Researcher: The target is the rhodanese domain of Arabidopsis thaliana thiosulfate/3-mercaptopyruvate sulfurtransferase 2.

Target sequence: GDADIKVLDASWYMAHEQRNPIQEYQVAHIPGALFFDLNGIADRKTNLRHMLPSEEAFAAGCSALGIENNDGVVVYDGMGLFSAARVWWMFRVFGHDKVWVLDGGLPKWRASGYDVES

Starting minibinder: MYLPLMKWMDEIFDEIIEEGGDKEEIKKLRSEMYMVKDKMPEFKDDKEAVELFEKIIKRIEEILNQ

Predicted starting complex, target first:
């Protein structure tokens, strides 16, 4: 099949930020964006927070999102440029080089007057 | 992307320290940081990211050598 472009909300916040990335995604995200659950795809075996998953766990997470090997992936976050850089690197380290970060993230998207959806 | 990535790593390190400084978590973070340096040839060209990398590694080694 033809390659698609997938857009991912890769938001993740430190506890002191007191923000809920899943709730914020549900309220407002770039049209068609999927939520990339950084905590859910992390290394769960050792209870090591925010570390790389196994290759198998990463592949399963991507498959659950419908991301195919030939797809392009654009990542953003709700801070501008923070966790999106981590997720960009996760795709790169697991061999998916067609990945880019949206300049300015969701804040710039909204400030530029572009649509969001719920 | 490398400077924001190093800033993300620095925040994770601070969180590990705040929660008690688990040395296994710190060692894993160090390993992932070196994966960036060793597997991403363009990393060396981002001087700010390299500087931050070195600062984080220095802090890690100080803790692990206690």
């Amino acid at each position: 099949g033809d390659a698609d472009i997938k857009v991912l909300d890769a938001s993740w916040y430190m506890a002191h930020e007191q923000r809920n990335p899943i709730q914020e995604y549900q309220v407002a995200h770039i049209p068609g964006a999927l939520f990339f659950d950084l905590n859910g795809i992390a290394d769960r075996k050792t209870n090591l927070r925010h570390m790389l998953p196994s290759e198998e766990a990463f592949a399963a997470g991507c498959s659950a999102l419908g991301i195919e090997n030939n797809d392009g992936v654009v990542v953003y976050d709700g801070m501008g440029l923070f966790s999106a850089a981590r997720v960009w690197w996760m795709f790169r380290v697991f061999g998916h080089d067609k990945v880019w970060v949206l300049d300015g993230g969701l804040p710039k998207w909204r400030a530029s007057g572009y649509d969001v959806e719920s | 992307m490398y400077l924001p990535l190093m800033k993300w790593m620095d925040e994770i390190f601070d969180e590990i320290i705040e929660e008690g400084g688990d040395k296994e978590e710190i060692k894993k973070l160090r390993s992932e940081m070196y994966m960036v340096k060793d597997k991403m040839p363009e990393f060396k060209d981002d001087k700010e990211a390299v500087e931050l990398f070195e600062k984080i590694i220095k802090r890690i080694e100080e803790i692990l050598n206690q």

Modeller: Every structure and outcome here is computed, with no experiment to confirm it.

Researcher: The first round is W8→T + K28→M. Binder W8 touches target W12, H50, F82, S83 and R86, while K28 lies against target L48 and M51. Could these substitutions weaken the interaction?

Modeller: Yes, they are predicted to weaken it greatly. The binder shifts, leaving T8 grazing target W100 and M28 against target M79 and F82. Threonine probably cannot fill the indole's space, though either substitution could contribute.

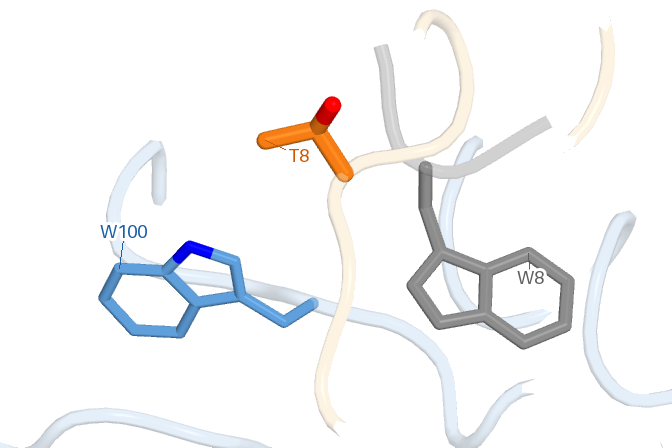
W8→T near target W100, with the old binder overlaid on the new pose, the old side chain gray, the new one orange and target residues blue. Dashes in these pictures mark polar contacts in a single prediction; the description keeps to bonds found in a majority of the models.

Researcher: Binder E15 touches target M14, salt-bridges to R49 and hydrogen-bonds to H50; binder L29 touches target M51. Is binding lost with E15→D + L29→F?

Modeller: No, predicted binding is about the same, and the starting design remains the reference. Target M14 and M51 stay covered, but the shorter D15 loses both polar links, suggesting they are dispensable or their loss is offset.

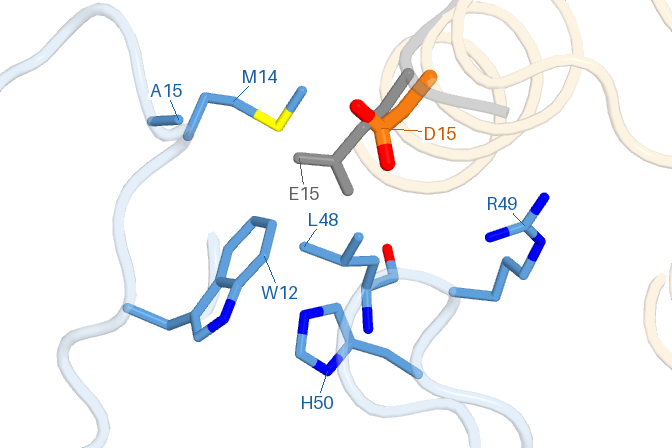
E15→D beside target M14, R49 and H50.

Researcher: Binder P4 rests on target L81, and M40 on target W89, R92 and V93. What does P4→A + M40→E do to the strength of the complex?

Modeller: It strengthens the modelled complex, and this becomes the reference. A4 still touches target L81, while E40 takes over from binder E42 in a salt bridge to target R92. That pairing may help, as may alanine's preference for helices.

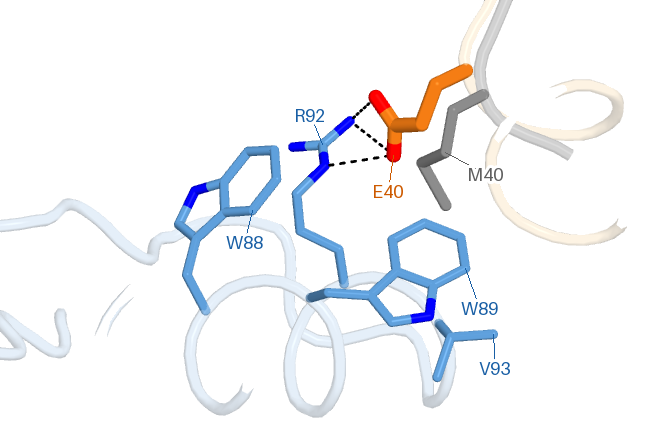
M40→E beside target W89, R92 and V93.

Researcher: Binder E15 now touches only target M14. Binder E32 contacts target M51 and L52, hydrogen-bonds to L52's backbone and salt-bridges to R86. Could E15→K + E32→G weaken the interaction?

Modeller: Yes, a large loss is predicted. No reliable arrangement emerges, so new contacts are unknown. Glycine may remove an anchor and loosen the second helix, and lysine may repel target R49.

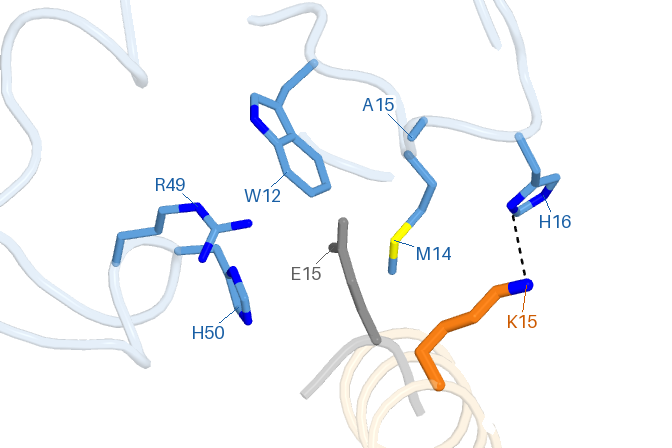
E15→K with target M14, R49 and H50.

Researcher: Binder E11 touches target M14 and F82, E15 touches target M14, and E25 touches target L48. Is binding lost with E11→S + E15→Y + E25→A?

Modeller: No, predicted binding improves, and all three enter the reference. Y15 lies against target W12, M14 and H50 and hydrogen-bonds to the backbone of target A15. S11 keeps target M14, while A25 makes only glancing contact. The ring's broad coverage plausibly helps, but its effect isn't isolated.

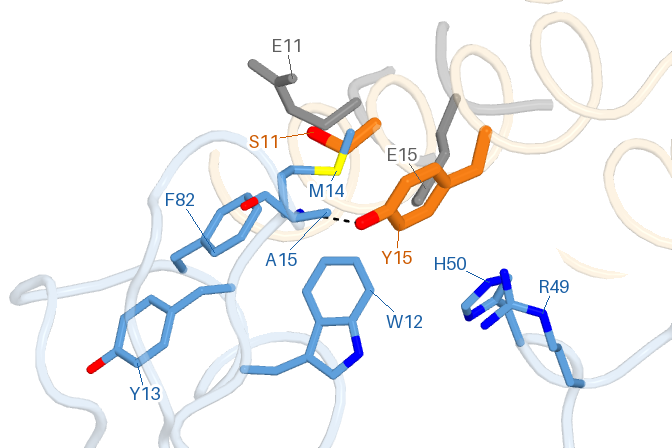
E15→Y + E11→S among target W12, M14, A15, H50 and F82.

Researcher: Binder S11 sits on target M14, and E24 grazes target L48. What does S11→Q + E24→D do to the complex?

Modeller: It is predicted to weaken it. Q11 touches target F82 instead of M14, and D24 still grazes target L48. A small residue may fit position 11 better beside binder Y15.

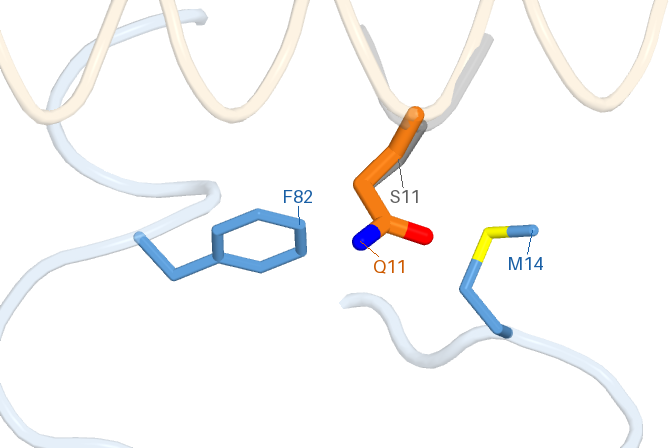
S11→Q with target M14 and F82.

Researcher: Binder I12 and Y15 both touch target W12 and H50, with Y15 also reaching target M14 and A15. Binder E40 engages target W89 and R92. Could I12→W + Y15→M + E40→Y weaken the interaction?

Modeller: Yes, weaker binding is expected. Binder W12 touches target H50 and M51 and hydrogen-bonds to R49's backbone. However, M15 loses the hydrogen bond to target A15, and Y40 the salt bridge to target R92, which may outweigh that gain.

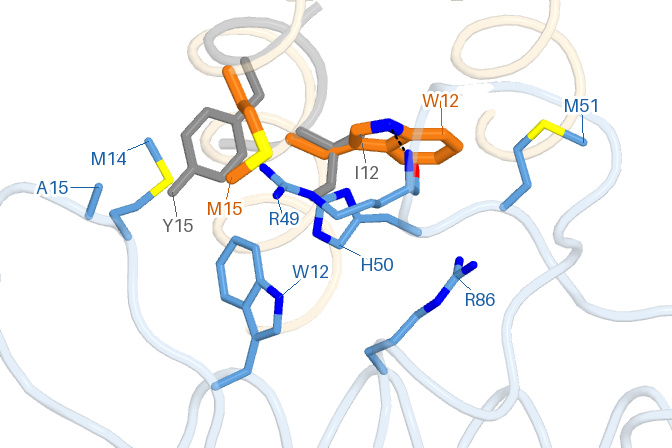
Y15→M + I12→W among target W12, A15, R49, H50 and M51.

Researcher: Binder M9 skims target R86, while E32 holds target M51, L52 and R86. Is binding lost with M9→A + E32→D?

Modeller: Yes, predicted binding declines sharply. A9 has no stable contact. D32 retains target L52 but loses M51 and the R86 salt bridge. Aspartate, one carbon shorter, probably cannot reach both backbone and arginine, although M9→A may also matter.

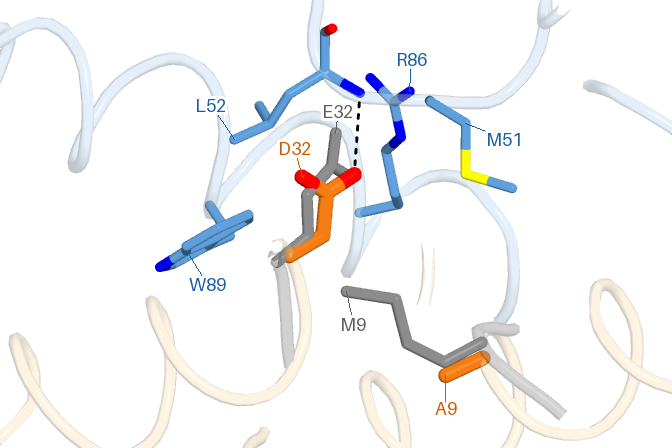
E32→D + M9→A near target M51, L52, R86 and W89.

Researcher: Binder S11 touches target M14, and Y15 engages target W12, M14, A15 and H50. What does S11→W + Y15→V do to the complex?

Modeller: It weakens the modelled complex greatly. W11 now covers target W12, M14 and H50, while V15 only brushes H50 and loses the backbone hydrogen bond. A ring one helical turn earlier seems a poor replacement for the tyrosine.

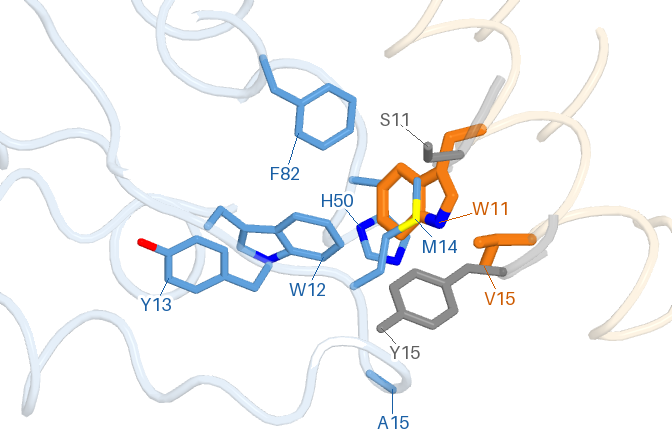
S11→W + Y15→V among target W12, M14, A15 and H50.

Researcher: Binder W8 nestles among target W12, H50, F82, S83 and R86, and I16 grazes target M51. Could W8→A + I16→M weaken the interaction?

Modeller: Yes, the predicted loss is large. A8 keeps only target F82, and M16 still grazes target M51. An emptied tryptophan pocket is the likeliest cause.

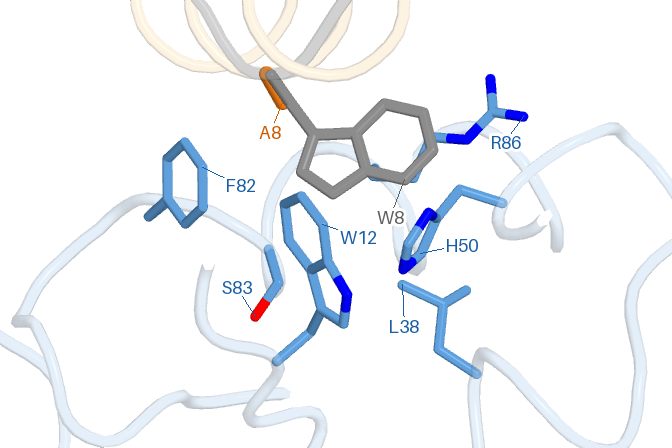
W8→A among target W12, H50, F82, S83 and R86.

Researcher: Binder D10 and M33 have no consistent target contact. Is binding lost with D10→E + M33→L?

Modeller: No, a gain is predicted, and both join the reference. Neither new residue steadily touches the target, so direct contacts don't explain it. Binder M9, E24 and M35 gain contact with target W89, L48 and V93 respectively, perhaps because the helices settle differently.

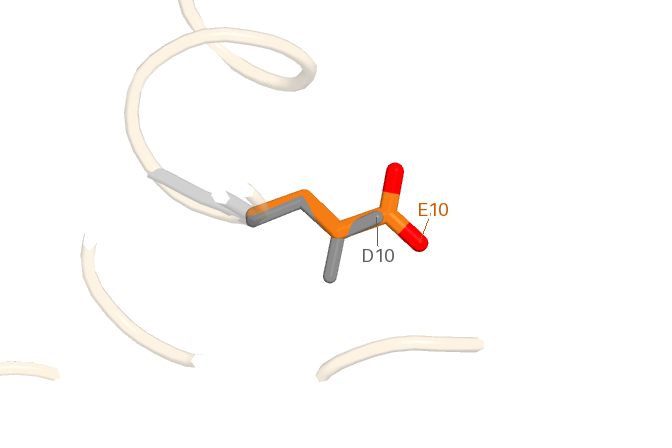
D10→E, with no target residue close enough to draw.

Researcher: Binder M1 touches target A85, W88 and V101, D22 hydrogen-bonds to target N47, and L29 touches target M51. What does M1→R + D22→A + L29→S do to the complex?

Modeller: It is predicted to weaken it severely. The binder can't be placed reliably. A charge at a hydrophobic patch, a missing hydrogen bond or reduced packing could each be responsible.

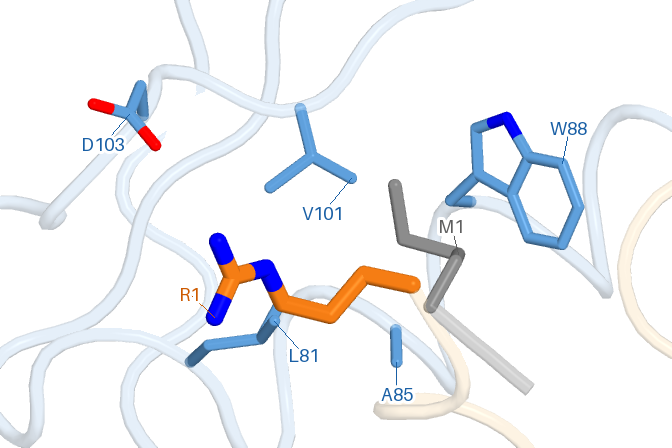
M1→R overlaid on the earlier design's pose, near target A85, W88 and V101.

Researcher: Binder I12 touches target W12 and H50, while E40 lies against target W89 and salt-bridges to R92. Could I12→R + E40→D weaken the interaction?

Modeller: Yes, much weaker binding is expected. R12 keeps both partners and hydrogen-bonds to target H50; D40 keeps the salt bridge but leaves target W89. Burying arginine's charge may cost more than the new bond returns.

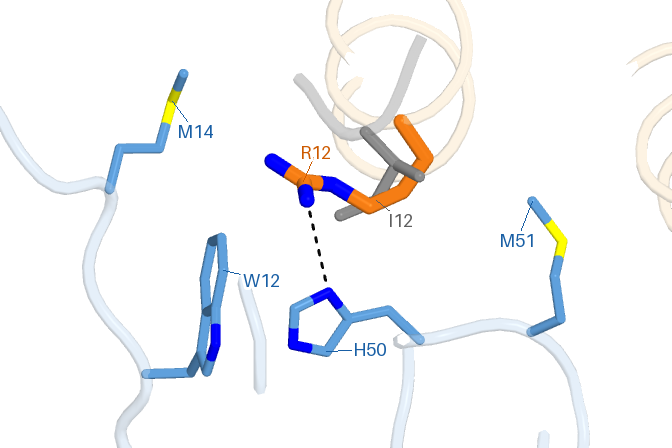
I12→R among target W12, M14, H50 and M51.

Researcher: Binder L5 touches target A85, R86 and W89, K7 grazes target F82, and E24 now engages target K45, N47 and L48. Is binding lost with L5→W + K7→F + E24→Q?

Modeller: Yes, predicted binding falls steeply. W5 keeps only target W89, and F7 and Q24 make no lasting contact. Tryptophan may be too bulky here, and neutral glutamine cannot keep the salt bridge to target K45.

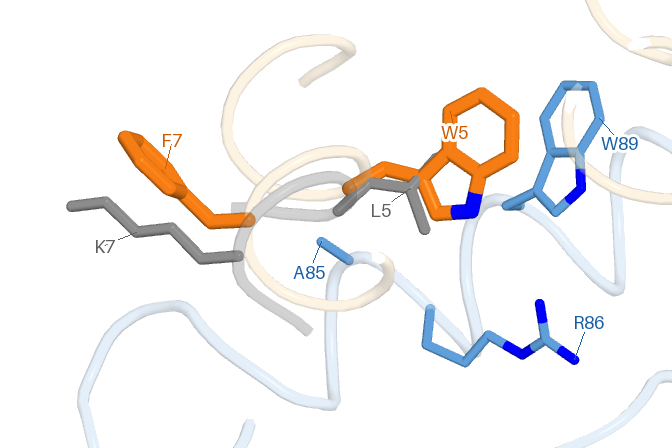
L5→W + K7→F with target A85, R86 and W89.

Researcher: Binder M1 covers target A85, W88 and V101, V36 touches target W89, and E40 engages target W89 and R92. What does M1→V + V36→M + E40→Y do to the complex?

Modeller: It weakens the modelled complex. All three keep their neighbours, but Y40 cannot salt-bridge to target R92, which pairs with binder E42 instead. Both variants carrying Y40 fare worse, which suggests a preference for glutamate without isolating it.

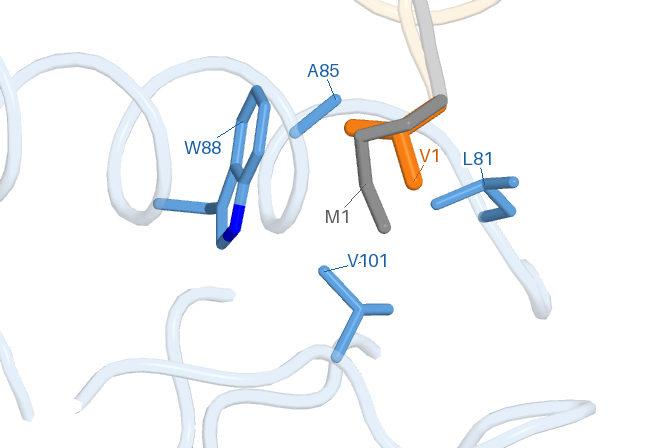
M1→V near target A85, W88 and V101.

Researcher: Binder W8 now touches target W12, L38, F82, S83 and R86, and A25 skims target N47, L48 and M51. Could W8→R + A25→Y weaken the interaction?

Modeller: Yes, a large drop is predicted. R8 salt-bridges to target E17 and hydrogen-bonds to target W12's backbone, but leaves L38 and S83. Y25 adds packing and hydrogen bonds to the backbones of target T46 and L48. These gains apparently cannot replace the indole's fit.

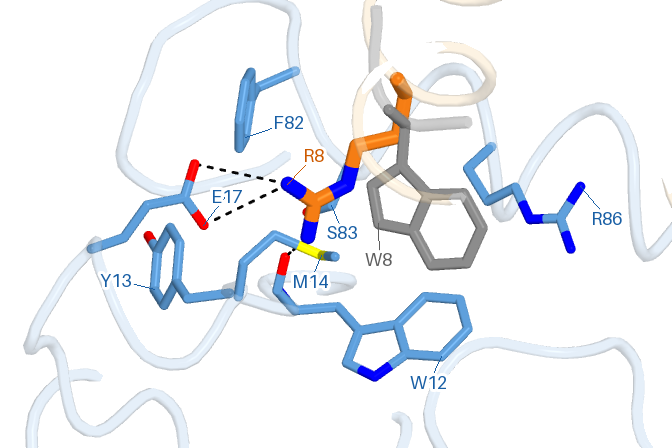
W8→R among target W12, M14, E17, F82 and R86.

Researcher: Which design comes out best overall?

Modeller: The reference from round eleven, carrying P4→A + D10→E + E11→S + E15→Y + E25→A + M33→L + M40→E. It is predicted to bind far better than the start, with a confidently modelled interface.

Final sequence: MYLALMKWMESIFDYIIEEGGDKEAIKKLRSELYMVKDKEPEFKDDKEAVELFEKIIKRIEEILNQ

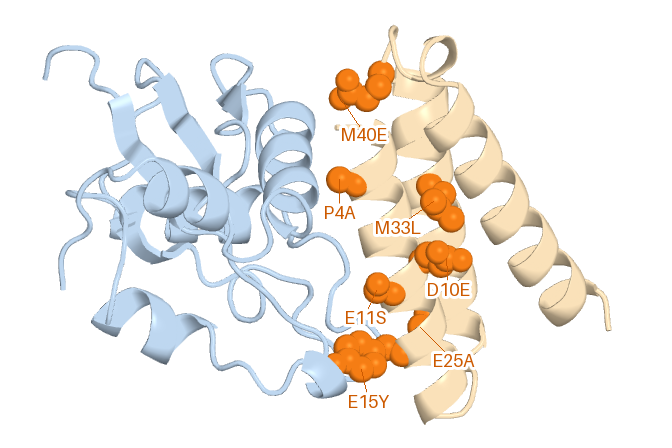
The whole final complex, with the target pale blue, the binder pale orange and side chains that differ from the start as orange spheres.

Researcher: What does this target want from a binder?

Modeller: Substitutions come in groups here, so individual preferences are inferred. On the binder's first helix, the predictions favor tryptophan at 8 among target W12, F82 and R86, flanked by medium-sized aliphatic residues at 5 and 12. They also favor a small residue at 11 and tyrosine at 15, which combines packing with a hydrogen bond to the target backbone. Hydrophobic residues at binder positions 1, 29, 35 and 36 cover target M51, W88 and W89.

Glutamate is favored at binder position 32, linking target L52 and R86, at 40, facing target R92, and possibly at 24, near target K45. The predictions argue against replacing binder W8, shortening those glutamates, adding bulk at 5 or 11, or putting arginine at 1 or 12. Extra polar bonds don't appear to compensate for disturbing the hydrophobic centre.